# Reshaping a helical minibinder against a GNAT acetyltransferase

The starting design is a 66-residue helical minibinder with no settled position on its target, a GNAT family acetyltransferase from the Terrabacteria group. All structures and outcomes here come from computational prediction of the interface, and none has been confirmed by experiment.

Target sequence: MMFKQEPGRFYINDESGKMIAEITYKYIGEYIAATHTFVDPVLRGQGIAQKLVDEVVRLSRSEGKKIDPVCPYVKNLFEKDMQYSDVYLKR

Starting binder: GAAEYAKMSLEELEEVRERLIRQAQAAEARLTRLHRQGDRYWREIRRVRRYYDRLFDEVELIAAAQ

Computed backbone of the complex, before any changes:
Amino acid sequence: MMFKQEPGRFYINDESGKMIAEITYKYIGEYIAATHTFVDPVLRGQGIAQKLVDEVVRLSRSEGKKIDPVCPYVKNLFEKDMQYSDVYLKR
Amino acid sequence: GAAEYAKMSLEELEEVRERLIRQAQAAEARLTRLHRQGDRYWREIRRVRRYYDRLFDEVELIAAAQ
């Protein structure tokens, strides 16, 4: 699945051009804040939200900046899944 | 702004940050509701996005003051 990217944002559209999922993020000094995650309810159960988080995690690992999970979805994911422990900015 | 934050204790700065984050989460919820209604609300979506971006600008200023 290919996500589109623009500054501060990964997203996907369906075939009609409707935006159906996104994650937003912002650079805050030495870290990245994961700020908003949206997945159209019709897409639930397909793991799309975690795939969007993984795109931000890729930036985190490539740039050496930790992620502050401001978005509740991302925070819960980082709390439950130890694969993100290297990128999780705990406060 | 920045001048105000420079005068605050670390405890006061964290309280302001937490308040800003709660405001950002409320804006996130509004943005989610607008997206479910479709692109016909593009102006309101843009306005809400700008608002929550400004909240994170303030969070960045708080981080710089710590």

Each candidate makes its changes to the best binder so far, the incumbent, and is judged against it.

## 1. His35→Tyr

His35→Tyr, in the binder's second helix, underperforms in silico. Tyrosine offers a larger ring and a hydroxyl, but neither version docks reliably, so no contact explains the result. The starting design remains the incumbent.

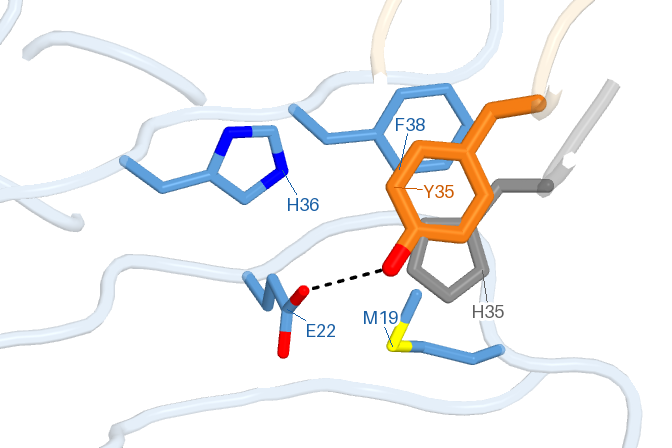
His35→Tyr, with the old side chain in gray, the new one in orange, and target Met19, Glu22, His36 and Phe38 in blue. The close-ups each come from a single predicted structure, whose polar contacts are dashed; the discussion ignores those that don't recur across predictions.

## 2. His35→Tyr and Phe56→Ile

Pairing His35→Tyr with Phe56→Ile, in the third helix, is predicted to diminish binding. An aromatic ring gives way to a branched aliphatic group, and the binder still has no dependable placement. Neither change is kept.

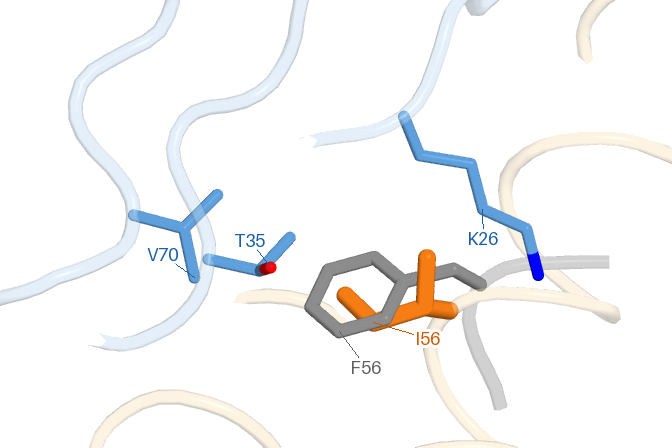
Phe56→Ile with target Lys26, Thr35 and Val70.

## 3. Glu14→Gln and Leu31→Lys

The candidate carrying Glu14→Gln and Leu31→Lys underperforms in silico and is dropped. The second helix becomes more positive and loses a hydrophobic side chain, but no defined interface emerges to interpret.

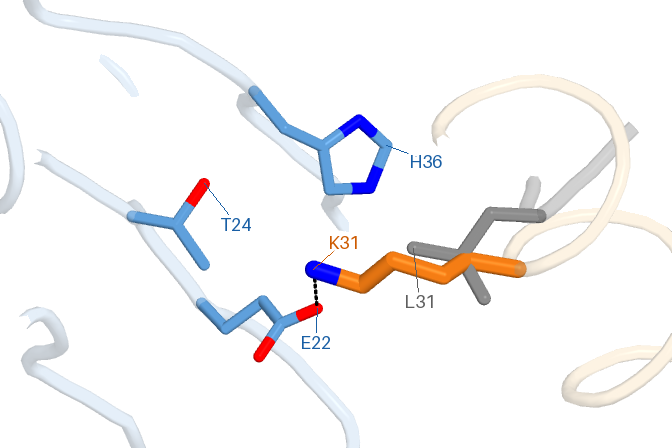
Leu31→Lys with target Glu22, Thr24 and His36.

## 4. Glu14→Ala and Leu31→Met

At the same positions, Glu14→Ala and Leu31→Met are predicted to diminish binding. Removing the acid while keeping position 31 hydrophobic leaves the docking unresolved too, and the incumbent stands.

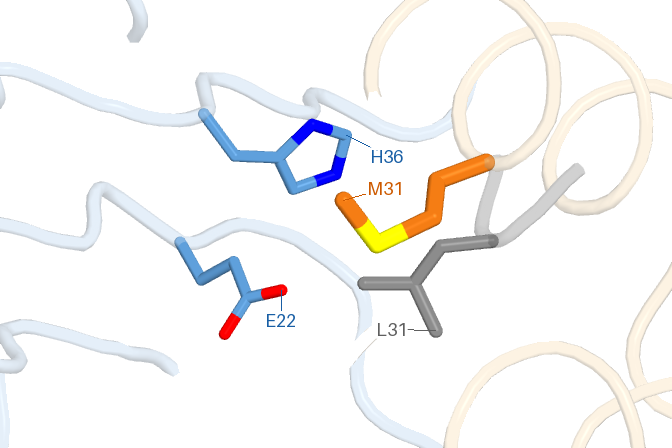
Leu31→Met with target Glu22 and His36.

## 5. Glu14→Arg and Phe56→Ile

Glu14→Arg with Phe56→Ile underperforms in silico. One change reverses a charge and the other removes a ring, but without a trustworthy pose neither can be singled out. The starting sequence stays.

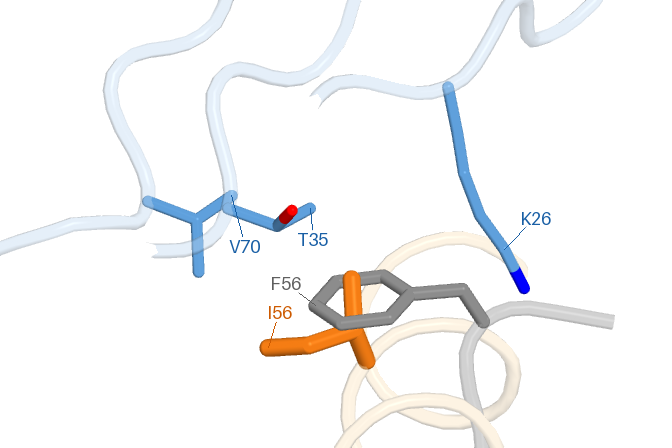
Phe56→Ile alongside target Lys26, Thr35 and Val70.

## 6. Ile21→Val and Glu28→Gly

Ile21→Val and Glu28→Gly, both in the second helix, are predicted to boost binding greatly. The binder now takes a well-defined position, with its Val21 grazing target Val70 and its Gly28 just reaching His36 on a target strand.

Both side chains shrink and neither new residue makes much contact, so the gain probably comes from removing an obstacle. Glycine usually costs helix stability, but here it may let the helix approach the strand closely. The changes arrive together, so the credit cannot be divided, and both enter the new incumbent.

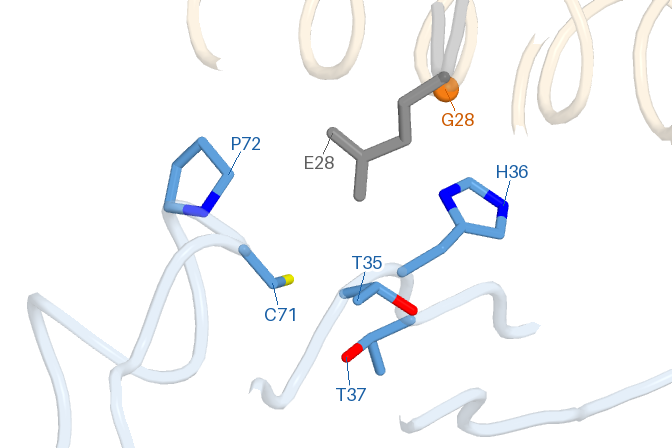
Glu28→Gly with target Thr35, His36, Thr37, Cys71 and Pro72.

## 7. Gly28→Gln and Thr32→Met

With Gly28→Gln and Thr32→Met, the binder underperforms in silico. Gln28 rests against target Thr24 and His36, while Met32 adds target His36 to the Phe38 contact that threonine already makes.

The pose shifts, however. Binder His35 picks up target Arg9 and Met19, but binder Arg36 ends up near the like charge of target Lys18. Binder Gln25 loses its hydrogen bond to the target's Val70 backbone, and binder Arg17 leaves target Arg91. The added bulk seems to push the helix out of its seat, and both changes are discarded.

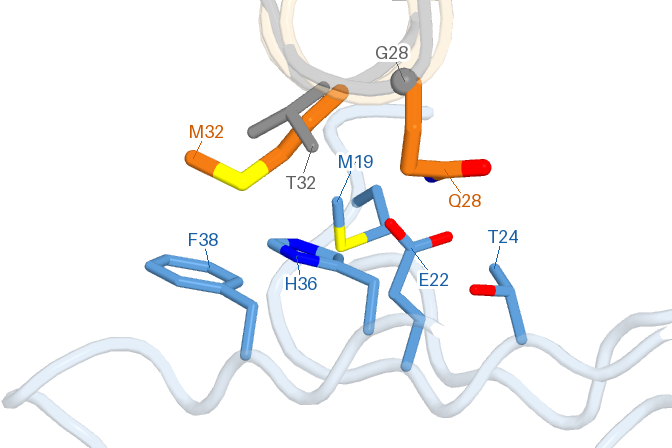
Gly28→Gln and Thr32→Met, with the old binder laid onto the new pose, beside target Met19, Glu22, Thr24, His36 and Phe38.

## 8. His35→Tyr and Glu58→Asp

His35→Tyr combined with Glu58→Asp outperforms the incumbent in silico. Histidine lies against target Met19 and Phe38; tyrosine keeps both, extends to target Glu22 and His36, and hydrogen bonds to that glutamate. Binder Thr32 and the Gly28 backbone also gain hydrogen bonds to target His36.

Position 58, in the third helix, has no consistent target contact before or after, making tyrosine the likelier contributor, though it is not isolated here. The same change underperforms in the first candidate, so it may help only once the helix is seated. Both changes carry forward.

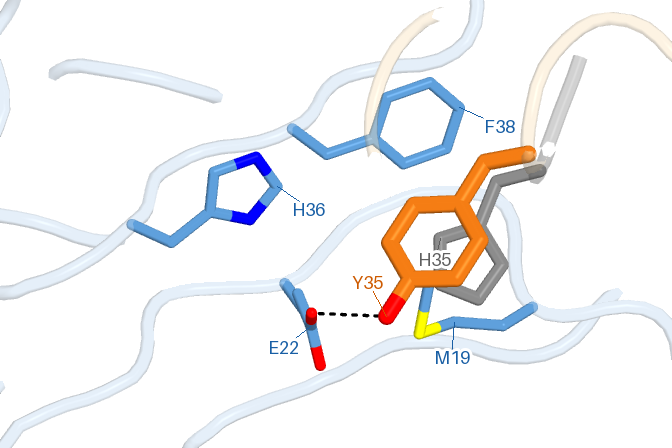
His35→Tyr among target Met19, Glu22, His36 and Phe38.

## 9. Arg49→Glu and Phe56→Tyr

In the third helix, Arg49→Glu and Phe56→Tyr are predicted to diminish binding sharply. Arg49, although near target Arg9, forms a salt bridge with target Glu22. Glutamate gives that up and sits near another acid, target Glu6. Tyr56 retains phenylalanine's contacts with target Lys26 and Thr35 but loses Val70.

Hydrogen bonds from binder Gln25, Gly28 and Tyr35 also disappear. New contacts, including a salt bridge from binder Glu14 to target Arg91, evidently do not compensate. The charge reversal is a plausible cause, but either change could contribute, and neither is kept.

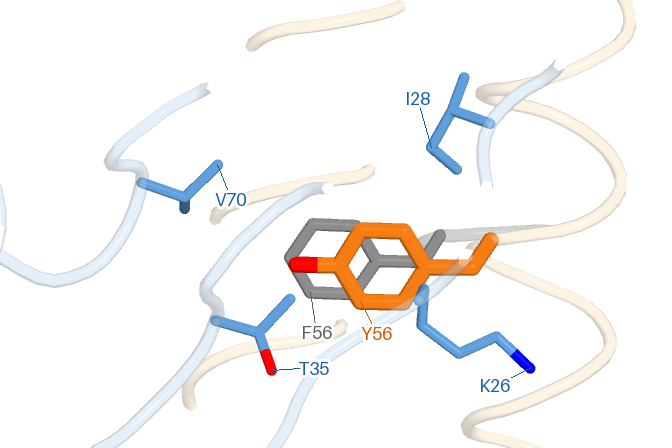
Phe56→Tyr with target Lys26, Ile28, Thr35 and Val70.

## 10. Val59→Ser and Glu60→Gln

Val59→Ser with Glu60→Gln underperforms badly in silico, and the binder can no longer be placed reliably. In the incumbent, which stays, Val59 leans on target Ile28 while Glu60 only brushes target Lys26, Tyr27 and Ile28. A small polar serine probably makes a poor partner for that isoleucine, although the lost charge may matter too.

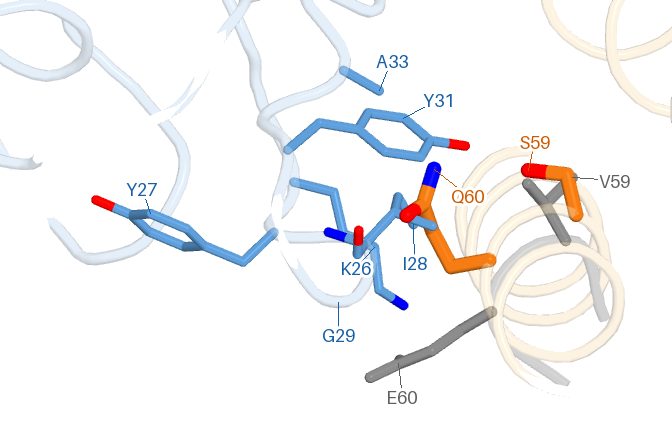
Val59→Ser and Glu60→Gln, laid onto the earlier pose, near target Lys26, Tyr27, Ile28 and Tyr31.

## 11. Tyr52→His

Tyr52→His, alone in the third helix, is predicted to boost binding. Both residues sit against target Thr35 and hydrogen bond to its backbone, but histidine gives up the contact with target His36. The contacts alone do not explain the gain; perhaps the smaller ring makes the same bond with less crowding. His52 joins the incumbent.

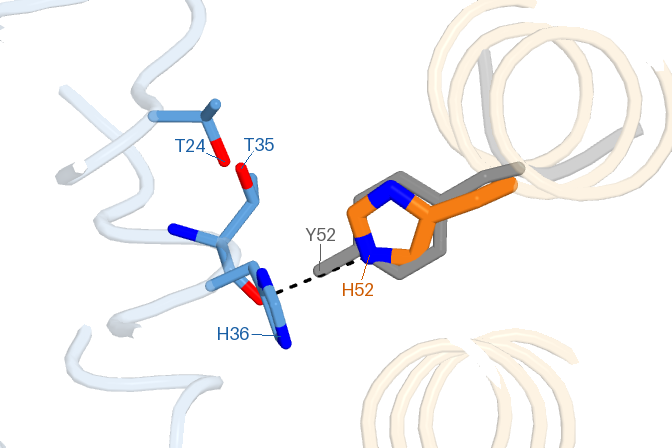
Tyr52→His with target Thr24, Thr35 and His36.

## 12. Thr32→Asp and Arg36→Val

Thr32→Asp and Arg36→Val leave predicted binding essentially unchanged. Aspartate reproduces threonine's hydrogen bond to target His36 and its contact with Phe38. Valine, like arginine, meets target Phe38, and adds Pro41. Elsewhere, binder Gln25 gains target Pro72 while binder Val59 loses target Ile28. Preserving the local contacts may explain the tie, and the incumbent is retained.

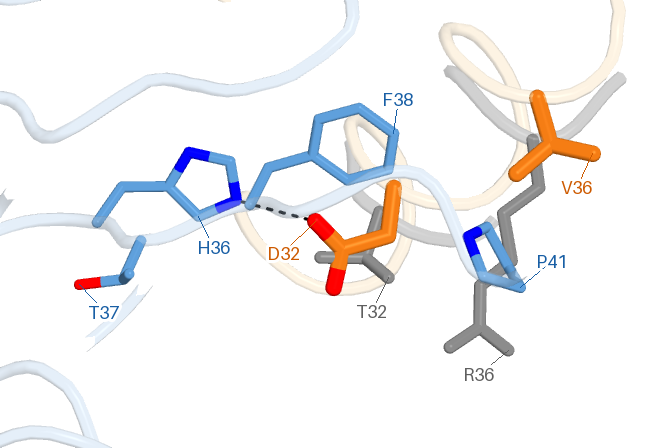
Thr32→Asp and Arg36→Val with target His36, Thr37, Phe38 and Pro41.

## 13. Phe56→Tyr

On its own, Phe56→Tyr underperforms in silico. The ring still lies against target Lys26, Thr35 and Val70, but binder His52, a turn away, loses its hydrogen bond to the target's Thr35 backbone. Accommodating the hydroxyl may disturb the fit of this stretch of helix, and phenylalanine stays.

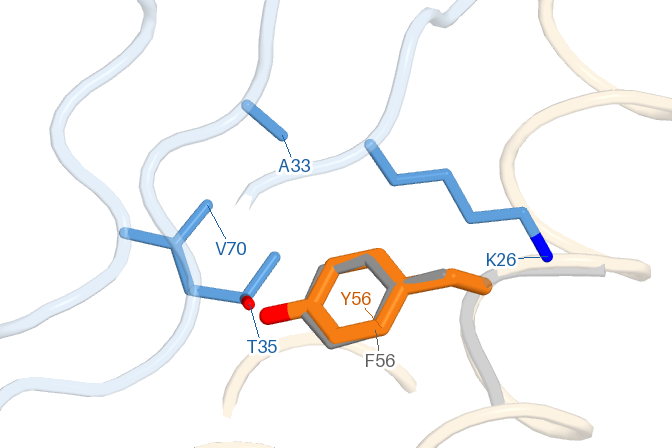
Phe56→Tyr with target Lys26, Ala33, Thr35 and Val70.

## 14. Arg36→Phe and Phe56→Val

Together, Arg36→Phe and Phe56→Val are predicted to diminish binding severely, and the defined pose is lost. In the incumbent, Arg36 lies on target Phe38, and Phe56 spans target Lys26, Thr35 and Val70. Valine is probably too short to cover that patch, though a rigid ring at binder position 36 could also interfere. The pair is set aside.

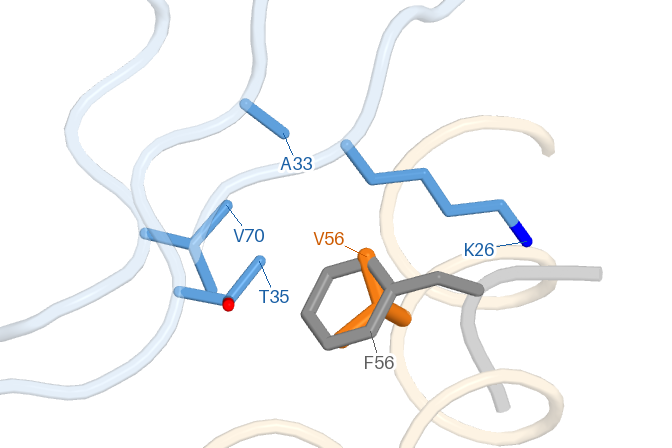
Phe56→Val with target Lys26, Ala33, Thr35 and Val70.

## 15. Gly28→Pro and Glu60→Val

The combination of Gly28→Pro and Glu60→Val underperforms by a wide margin in silico and leaves the docking uncertain. Proline lacks an amide hydrogen and tends to bend a helix, a likely problem just where the Gly28 backbone bonds to target His36. Glu60 only skims target Tyr27 and Ile28, but its share is unknown. The incumbent holds.

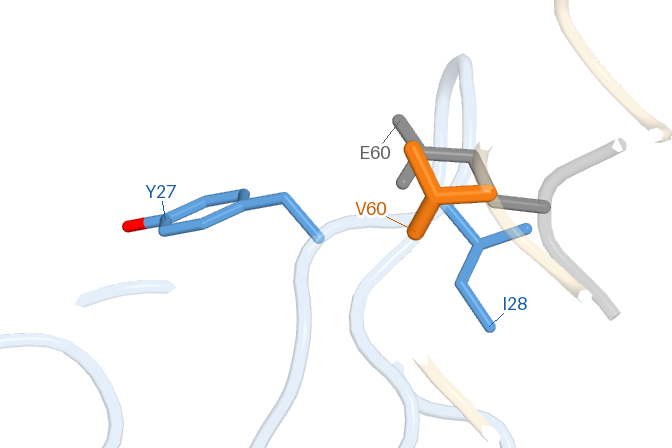
Glu60→Val with target Tyr27 and Ile28.

## 16. Arg17→Ala and Val59→Phe

Arg17→Ala and Val59→Phe are predicted to diminish binding. Alanine removes a positive charge near target Arg91, but also most of the packing against it. Phe59 meets target Ile28 as valine does, and binder Gln25 gains target Pro72. The arginine packing may be worth its electrostatic cost, or phenylalanine may be too bulky here. Neither change is adopted.

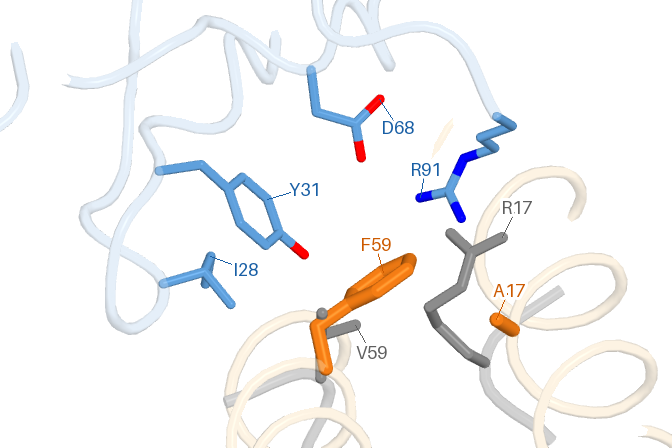
Arg17→Ala and Val59→Phe with target Ile28, Tyr31, Asp68 and Arg91.

## 17. Gly28→Leu and Glu60→Tyr

Gly28→Leu with Glu60→Tyr underperforms heavily in silico. Leucine presses against target Thr35 and His36 in place of glycine's backbone hydrogen bond, and tyrosine settles on target Ile28.

The binder moves: its Tyr35 gains contacts with target Arg9 and the Met19 backbone but loses its hydrogen bond to Glu22, which now bonds to binder Thr32. Binder Gln25 loses its bond to target Val70, and binder Arg17 its packing on target Arg91. The resemblance to the Gln28 candidate suggests that bulk at this position displaces the helix. The incumbent is unchanged.

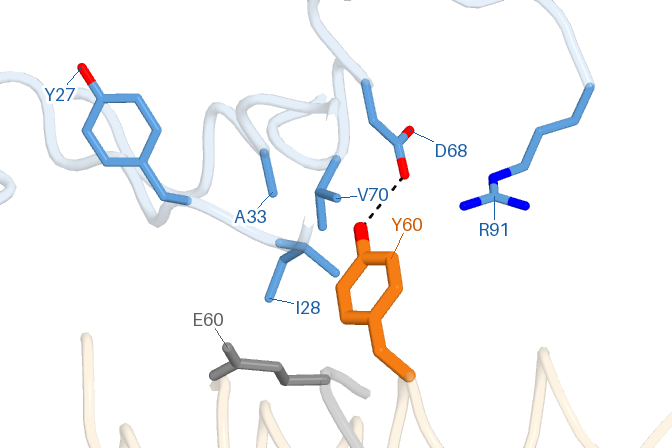
Glu60→Tyr with target residues including Tyr27, Ile28 and Ala33.

## 18. Phe56→Ser

Phe56→Ser is predicted to diminish binding drastically, leaving no reliable pose, and is not kept. Serine presumably cannot replace the ring's nonpolar surface against target Lys26, Thr35 and Val70. As a lone change, it ties the loss directly to this position.

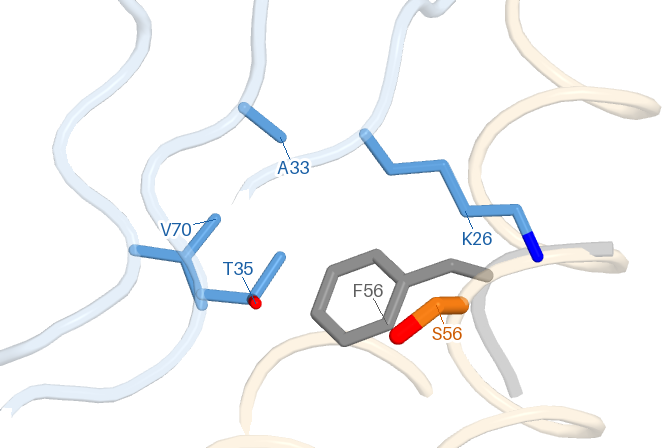
Phe56→Ser, laid onto the earlier pose, with target Lys26, Ala33, Thr35 and Val70.

## The final design and what the target wants

The best design is candidate 11, which carries Ile21→Val, Glu28→Gly, His35→Tyr, Tyr52→His and Glu58→Asp. It far outperforms the start in silico and has a confidently predicted interface.

Final binder: GAAEYAKMSLEELEEVRERLVRQAQAAGARLTRLYRQGDRYWREIRRVRRYHDRLFDDVELIAAAQ

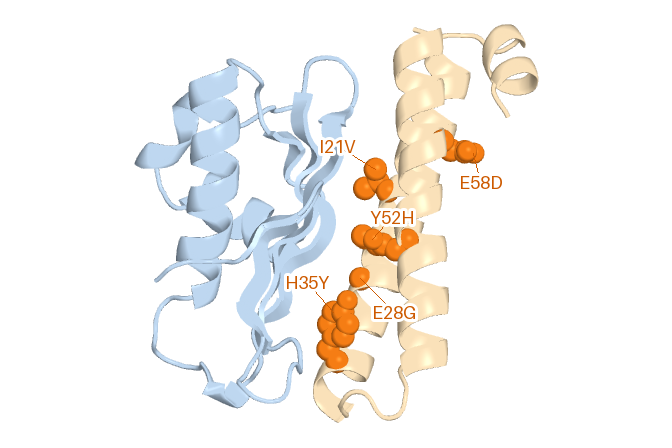
The final complex, with the target in pale blue, the binder in pale orange, and side chains that differ from the start as orange spheres.

The predictions favor a binder whose second and third helices lie closely against the target's strands. On the second helix, they favor glycine at 28 and a hydrogen-bonding residue at 32, both facing target His36, and tyrosine at 35 to reach target Glu22 while covering Met19 and Phe38. Binder Gln25 holds the backbone of target Val70, and binder Arg17, Leu31 and Arg36 rest on target Arg91, His36 and Phe38, respectively. Aspartate at 32 with valine at 36 is tolerated.

On the third helix, the preferences best supported by single changes are histidine over tyrosine at 52, bonded to the target's Thr35 backbone, and phenylalanine at 56. The favored design also keeps a compact hydrophobic Val59 against target Ile28 and pairs opposite charges: binder Arg49 with target Glu22, and binder Asp53 and Asp57, which are never varied, with target Lys26.

The predictions disfavor shrinking Phe56 or giving it a hydroxyl. Less directly, since the evidence comes from paired changes, they disfavor bulk or proline at 28, an acid at 49 and a small polar residue at 59. Overall, they favor preserving the close approach and its hydrogen bonds over adding side-chain bulk.